# Shaping an antibody against a Stenotrophomonas histidine kinase

The target is a histidine kinase from the Stenotrophomonas maltophilia group, possibly a single domain: MNKLLDDLLAYSRSKLGDGMAIHPVDCDLAQSLGEEVELLRAALHHVPIKYEAEGDARGCFDASSLREAVHNLTTNAAKYGEHGTDVRISLEGLVDQIMITVSNTGAELSDEAFNSLFDPLRRGSHNASQGEHASLGLGLFLVREICHAHRGKVHGRWRDGRTSFVITLPKNAD

The starting binder is an antibody Fv, numbered sequentially along each chain: VH: EVQLVESGGGLVQPGGSLRLSCAASGFTISNAAMHWVRQAPGKGLEWVASISRDGKNTYYADSVKGRFTISADTSKNTAYLQMNSLRAEDTAVYYCARESSIFNILYWGQGTLVTVSS VL: DIQMTQSPSSLSASVGDRVTITCRASQSIGDYLAWYQQKPGKAPKLLIYSADDLASGVPSRFSGSRSGTDFTLTISSLQPEDFATYYCQQDYGNPLTFGQGTKVEIK

This is the structural model for those sequences.
């Protein structure tokens, strides 16, 4: 309940043009996301969660907001993923950017369907109940706002039986 | 650091067989889709085969279908390309390649030469 | 299969020139197109992914664009290290397919 209210307030501020505030500091996302994954494993104990980090994931980030983004993507993956299959979280540190992927096994989604998942006000749905759908849309909207505040982006793609949400961020705000 | 090292190339007669290996380091091979891409001398890049990260889906170019088999062995962190019934047109440098999270090929090995000649 | 028709097959250019290479897909592939650079004796190197996103560590003189099924790689001011062969590749679906390549040569 408090999370849904906070998400609605963030959505309202974004629609009014205020944008999301973040507080980037030098940090190691591999460690920060590793801590979030352990909390998610405890909370989602019947869903296998695999976490892999590659490369150098140090940079200038608001780790708290990125943990929230991964939390939202992972809970969606567990909720809408095929029963008995894993959720995979990968972190790739490249020379000047970071990629974070959260993926689950699931039915194919079109690019149009992916785009509408980021808009909680969309008409019509092929997904869960309206309440869950609204919460899902707010969670993914928040992920996009966190990415935008870091001068990055998020997009979804389905391939080979898996749905993936991919966050791409620059390592430094410069 | 992600690295891919191919081996197993060499000279083989038409009709023969070779198995190429791609030893991976810096990542677990079951975490990424893997590809074989070849390049005949003086020619362009040709995709040969792919294996999905979970090993459940394999894909082949029409030119190699039924003759080549891609596989992965997670215990050895190695991908393989078994090449049977080799033909002169299979002569090429064979690259092992790995996808990034966004499904583009980001990591390439240095290649291994396969020459099919009488 | 999705065919990628790349043009020109070769071009000659001078340092400082603006160079444009095009690639056409035989069907809609969205933005799922990558551009690679390859120098003789070397493995290919990713330049552009998702049609217009610059790969990590690639100079900003490289850019990509899409109009429908037509894709363009642009080098805004050619440098000596840019003389190479360039390939487009669709990653929309299997089988993955490459364009035939464009060799950029010094004039």
């Amino acid at each position: 309940m408090n999370k849904l209210l906070d998400d609605l307030l963030a959505y309202s501020r974004s629609k009014l043009g205020d944008g999301m505030a973040i507080h980037p500091v030098d940090c190691d996302l591999a460690q920060s996301l590793g801590e979030e994954v352990e909390l998610l494993r405890a909370a989602l104990h019947h869903v296998p969660i695999k976490y892999e980090a590659e490369g150098d994931a140090r940079g200038c980030f608001d780790a708290s907001s990125l943990r929230e983004a991964v939390h939202n993507l992972t809970t969606n993956a567990a909720k809408y993923g095929e029963h008995g299959t894993d959720v995979r979280i990968s972190l790739e540190g490249l020379v000047d950017q970071i990629m974070i992927t959260v993926s689950n096994t699931g039915a194919e989604l079109s690019d149009e369907a992916f785009n509408s998942l980021f808009d909680p006000l969309r008409r019509g749905s092929h997904n869960a109940s309206q309440g869950e759908h609204a919460s899902l849309g707010l969670g993914l909207f928040l992920v996009r706002e966190i990415c935008h505040a870091h001068r990055g982006k998020v997009h979804g793609r389905w391939r080979d039986g898996r749905t993936s949400f991919v966050i791409t961020l620059p390592k430094n705000a410069d | 650091e992600v690295q891919l090292v191919e081996s197993g190339g060499g000279l083989v007669q038409p009709g023969g067989s070779l198995r190429l290996s791609c030893a991976a380091s810096g990542f677990t091979i079951s975490n990424a889709a893997m590809h074989w891409v070849r390049q005949a001398p003086g020619k362009g890049l040709e995709w040969v085969a792919s294996i999905s990260r979970d090993g459940k889906n394999t894909y082949y170019a029409d030119s190699v279908k039924g003759r080549f088999t891609i596989s992965a062995d997670t215990s050895k962190n190695t991908a393989y390309l078994q090449m049977n019934s080799l033909r002169a047109e299979d002569t090429a440098v064979y690259y092992c390649a790995r996808e990034s999270s966004i499904f583009n090929i980001l990591y390439w090995g240095q290649g291994t030469l396969v020459t099919v000649s009488s | 299969d999705i065919q990628m028709t790349q043009s020109p097959s070769s071009l000659s250019a001078s340092v400082g020139d603006r160079v444009t290479i095009t690639c056409r897909a035989s069907q809609s592939i969205g933005d799922y197109l990558a551009w690679y650079q390859q120098k003789p004796g070397k493995a290919p190197k990713l330049l552009i992914y998702s049609a217009d996103d610059l790969a990590s560590g690639v100079p900003s003189r490289f850019s990509g664009s899409r109009s429908g099924t037509d894709f363009t790689l642009t080098i805004s001011s050619l440098q000596p290290e840019d003389f190479a062969t360039y390939y487009c590749q669709q990653d929309y679906g299997n089988p993955l397919t490459f364009g035939q390549g464009t060799k950029v040569e010094i004039k």

The site lies mostly on the target's strands, where Glu52, Glu54, Glu92, Arg157 and Arg159 surround Met99 and Val166, and it extends to the loop at Leu94 to Asp96. Structures and changes in binding alike are computer predictions, not laboratory measurements.

## Heavy CDR-H3 and its neighbours

What happens when heavy Ser100 goes to Leu and heavy Tyr107 to Glu? Both originals graze the target's Glu92, and the tyrosine also brushes Leu94. Predicted affinity falls sharply, and no reliable pose emerges. Another acid near Glu92 may be repelled, or leucine may crowd the loop.

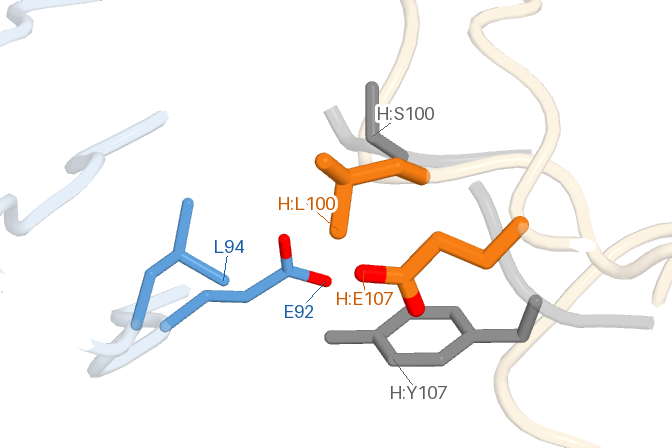
Heavy Ser100 to Leu and Tyr107 to Glu near target Glu92 and Leu94, with old side chains gray, new ones orange and target residues blue. Dashes in these pictures mark polar contacts in a single prediction; the text goes by what most predictions agree on, which may be fewer bonds.

What about heavy Ser100 to Gly with heavy Ser101 to Leu? Ser100 skims the target's Glu92, while Ser101 hydrogen-bonds to Glu92 and Thr101. Predicted affinity is lower. Leucine keeps the backbone bond and meets the target's Glu54 and Ser90, possibly poor company for a large nonpolar group. Glycine may also loosen the loop.

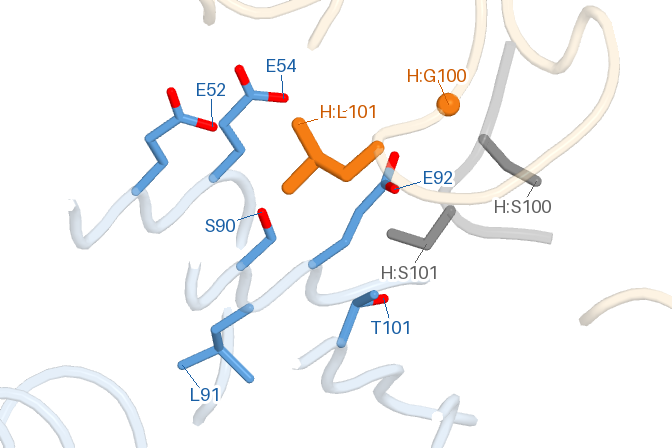
Heavy Ser101 to Leu and Ser100 to Gly near target Glu54, Ser90, Glu92 and Thr101.

How does heavy Asn57 to Tyr fare with heavy Arg98 to Asn? Asn57 has no lasting contact, while Arg98 forms salt bridges with the target's Glu54 and Glu92. The pair is predicted to destabilize the complex greatly, leaving its arrangement uncertain. Short, neutral asparagine probably cannot satisfy those acids.

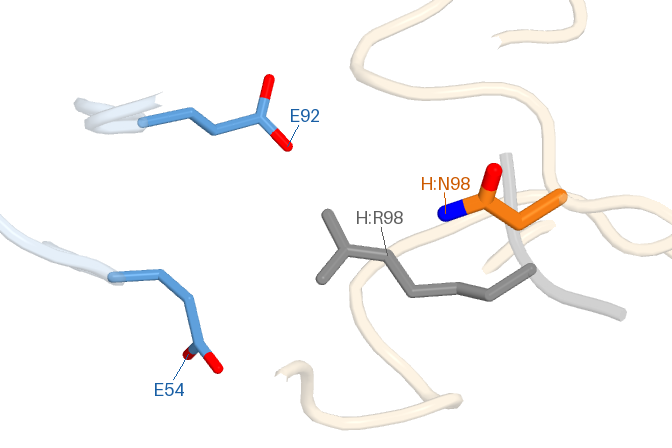
Heavy Arg98 to Asn beside target Glu54 and Glu92.

What follows from heavy Phe103 to Asp and heavy Leu106 to Phe? Phe103 lies against the target's Arg157 and Arg159, and Leu106 against Leu94. Predicted affinity is far lower, with no dependable pose. Aspartate complements arginine's charge but lacks a flat face for it to rest on, and the new ring at 106 may be too bulky.

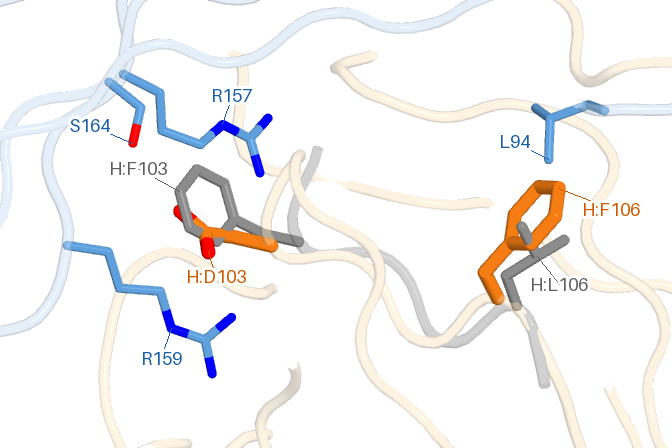
Heavy Phe103 to Asp and Leu106 to Phe near target Leu94, Arg157 and Arg159.

## Heavy CDR-H1 and the flanking contacts

What do heavy Phe27 to Asn and heavy Glu99 to Trp do? Phe27 grazes the target's Glu54, and Glu99 pairs with Arg159. Predicted affinity falls steeply, and the antibody cannot be placed reliably. Losing the salt bridge is a likely cause, though Phe27 may also support its own loop.

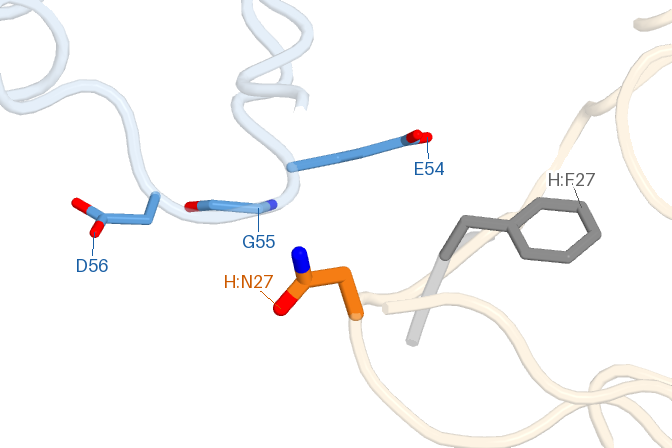
An overlay of heavy Phe27 to Asn near target Glu54, Gly55 and Asp56.

And heavy Gly26 to His with light Ser56 to Leu? Gly26 skims the target's Glu54. Ser56 nestles against Leu94 and Gln97, hydrogen-bonding to Asp96 and the backbone of Val95. This candidate is predicted to destabilize the complex severely and has no trustworthy pose. Leucine lacks the hydroxyl that this target loop appears to favor.

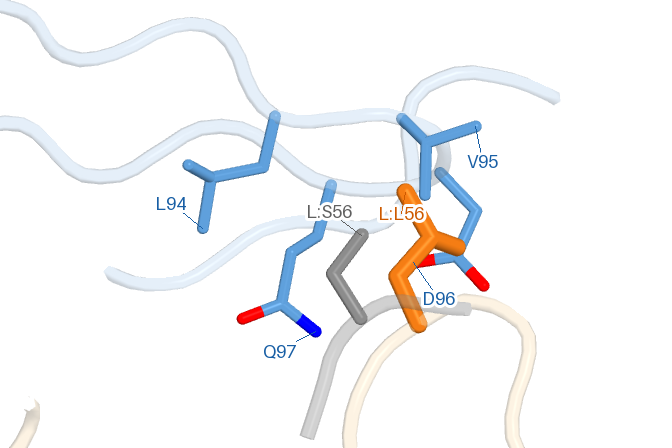
An overlay of light Ser56 to Leu at target Leu94 through Gln97.

## Around the target's Met99 and His155

What results from heavy Phe103 to Gln and light Tyr49 to Ser? The first ring rests on the target's Arg157 and Arg159, the second on Met99. Predicted affinity is lower. Glutamine touches Arg159 and bonds through its backbone but loses Arg157, while serine makes no lasting contact. Either ring's broad surface may be missed.

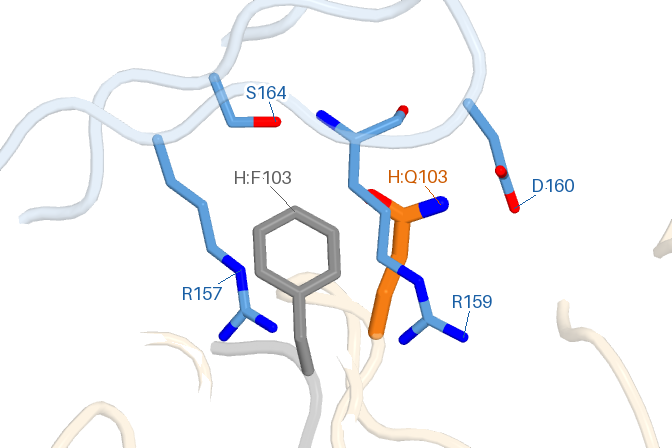
Heavy Phe103 to Gln near target Arg157, Arg159 and Asp160.

How about heavy Ser101 to Pro with light Ser50 to Leu? Ser101 bonds to the target's Glu92 and Thr101, while Ser50 has no regular partner. Predicted affinity rises, making this the running best. Proline sits against the target's Met99, Thr101 and Val166, and leucine against His155. Heavy Tyr107 now bonds to Glu92, and light Tyr32 to His155. Added nonpolar contact plausibly helps, though neither substitution is tested alone.

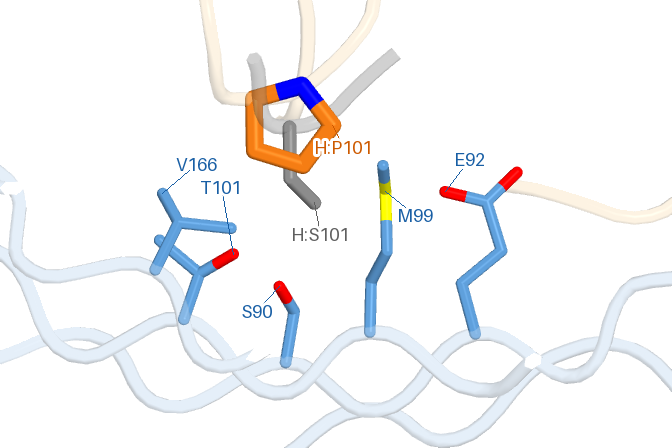
Heavy Ser101 to Pro among target Glu92, Met99, Thr101 and Val166.

## Heavy CDR-H2 and the target's Arg159 and Asp160

What comes of heavy Asn57 to Tyr and heavy Asn104 to Ala, two positions without lasting target contacts? Predicted affinity is higher, and both substitutions join the running best. Tyr57 and heavy Tyr59 now lean on the target's Asp160, while Ala104 still has no partner. The wider contact may explain the gain. Since Tyr57 is accepted here, its earlier failure probably reflects the loss of heavy Arg98.

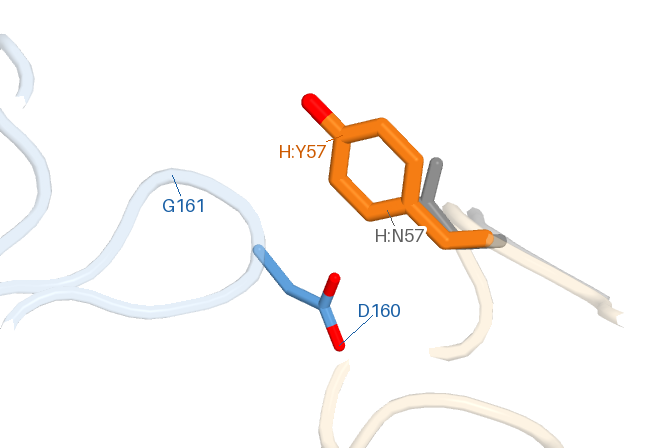
Heavy Asn57 to Tyr beside target Asp160 and Gly161.

What if heavy Tyr57 goes to Ser and heavy Glu99 to Arg? They contact the target's Asp160 and Arg159, respectively. Predicted affinity plunges, and the pose becomes unreliable. Arginine would replace a salt bridge with repulsion, probably compounding the loss of the ring.

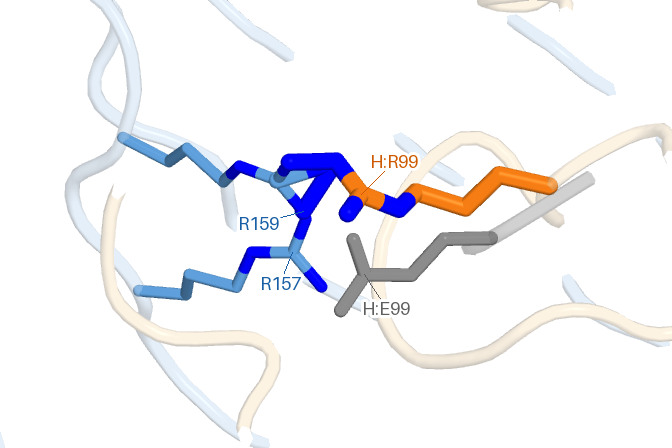
Heavy Glu99 to Arg near target Arg157 and Arg159.

How do heavy Ser52 to Phe and heavy Tyr107 to Phe fare? Ser52 touches the target's Asp160, and Tyr107 bonds to Glu92. They are predicted to destabilize the complex. Phe52 reaches both Arg159 and Asp160, but Phe107 loses Glu92 and only grazes Leu94. The missing hydroxyl may outweigh the added contact, or Phe52 may crowd its neighbours.

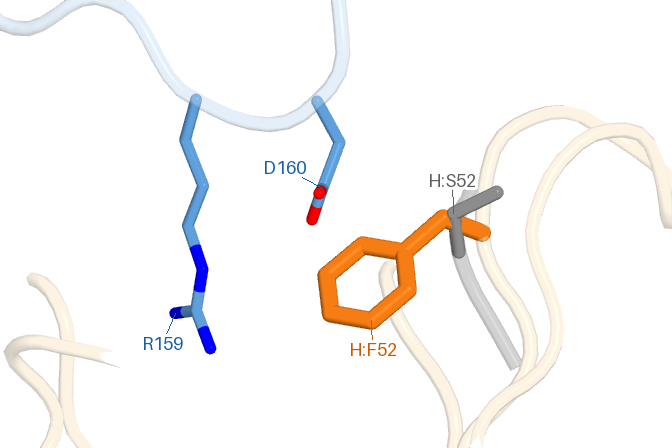
Heavy Ser52 to Phe beside target Arg159 and Asp160.

What about heavy Ser52 to Asp with light Leu54 to Gly? Ser52 touches the target's Asp160, and Leu54 bonds through its backbone to Gln97. Predicted affinity is about the same, so the running best stands. Glycine keeps the backbone bond. Heavy Asp52 and Asp54 gain salt bridges to the target's Arg162, and Asp54 to Arg88, while heavy Asn31 loses Arg88. Such pairs may barely repay the cost of shedding water.

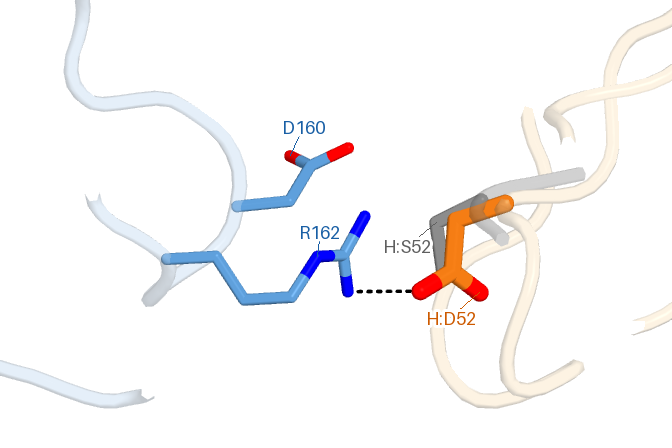
Heavy Ser52 to Asp near target Asp160 and Arg162.

## The CDR3 loops and the rim

What happens with heavy Pro101 to Ser and light Asp91 to Tyr? Proline rests on the target's Thr101, while Asp91 forms salt bridges and backbone bonds with Arg157 and Arg159. The pair is predicted to stabilize the complex and becomes the running best. Serine regains its bonds to Glu92 and touches Met99, and heavy Arg53 pairs with the target's Glu52. Tyr91 keeps only a backbone bond to Arg157, so the lost salt bridges appear dispensable. The contacts do not reveal which substitution drives the gain.

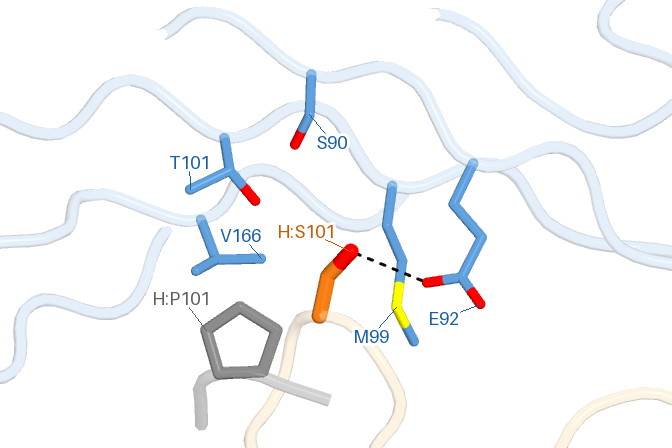
An overlay of heavy Pro101 to Ser near target Glu92, Met99, Thr101 and Val166.

What do heavy Gly26 to Tyr and heavy Ser52 to Asp bring? The originals just brush the target's Glu54 and Asp160, respectively. Predicted affinity holds roughly level, and neither is kept. Tyr26 remains peripheral. Asp52 sits near the similarly charged Asp160, perhaps offsetting a new salt bridge from heavy Asp54 to the target's Arg88. Tolerance of tyrosine at 26 suggests that light Leu56, rather than heavy His26, caused their earlier loss.

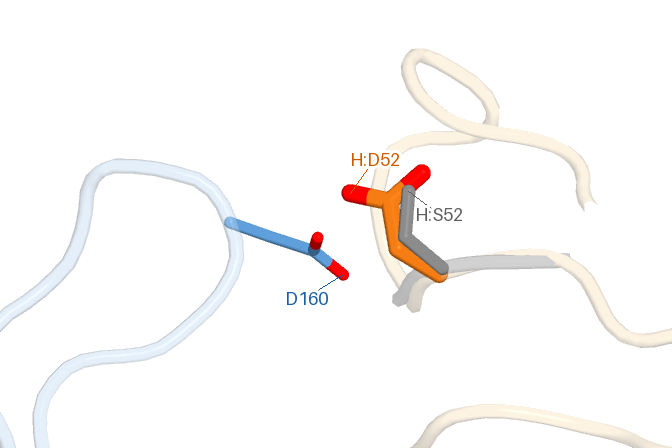
Heavy Ser52 to Asp beside target Asp160.

How does heavy Tyr107 to Lys fare with light Ser56 to Gly? Tyr107 bonds to the target's Glu92, and Ser56 engages Leu94 through Gln97. Predicted affinity falls, and the running best is unchanged. Lysine finds no lasting partner despite its complementary charge. Glycine makes only a backbone bond to Gln97, and light Leu54 loses its own. Both hydroxyls may matter.

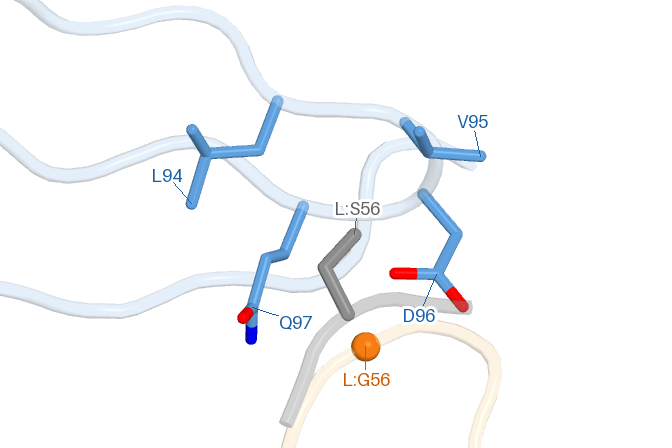
Light Ser56 to Gly at target Leu94 through Gln97.

## What this target wants

The overall best carries heavy Asn57 to Tyr, heavy Asn104 to Ala, light Ser50 to Leu and light Asp91 to Tyr, with heavy Ser101 restored. Its interface is modelled with confidence, and its predicted affinity is far higher than at the start.

Its sequence is: VH: EVQLVESGGGLVQPGGSLRLSCAASGFTISNAAMHWVRQAPGKGLEWVASISRDGKYTYYADSVKGRFTISADTSKNTAYLQMNSLRAEDTAVYYCARESSIFAILYWGQGTLVTVSS VL: DIQMTQSPSSLSASVGDRVTITCRASQSIGDYLAWYQQKPGKAPKLLIYLADDLASGVPSRFSGSRSGTDFTLTISSLQPEDFATYYCQQYYGNPLTFGQGTKVEIK

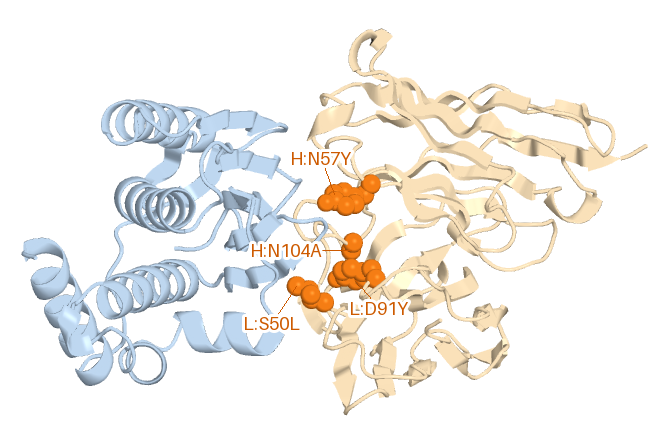
The final complex, with the target pale blue, the binder pale orange and side chains that differ from the start as orange spheres.

Because substitutions come in pairs, each positional preference is an inference. The predictions favor a charged core, with heavy Arg98 facing the target's Glu54 and Glu92, and heavy Glu99 facing Arg159. They favor an aromatic ring at heavy 103 against the target's arginines, and nonpolar heavy Ile102 and Leu106 against Met99, Val166 and Leu94. Heavy 101 suits compact serine or proline. Hydroxyls suit heavy Tyr107 at the target's Glu92 and light Ser56 at the Asp96 loop.

At the edges, the favored designs place light Leu50 on the target's His155 and heavy Tyr57 on Asp160, and accept tyrosine at light 91. The predictions argue against removing or reversing the core charges, trading contacting rings for polar side chains, or stripping those hydroxyls. Extra salt bridges at the rim bring no clear predicted gain.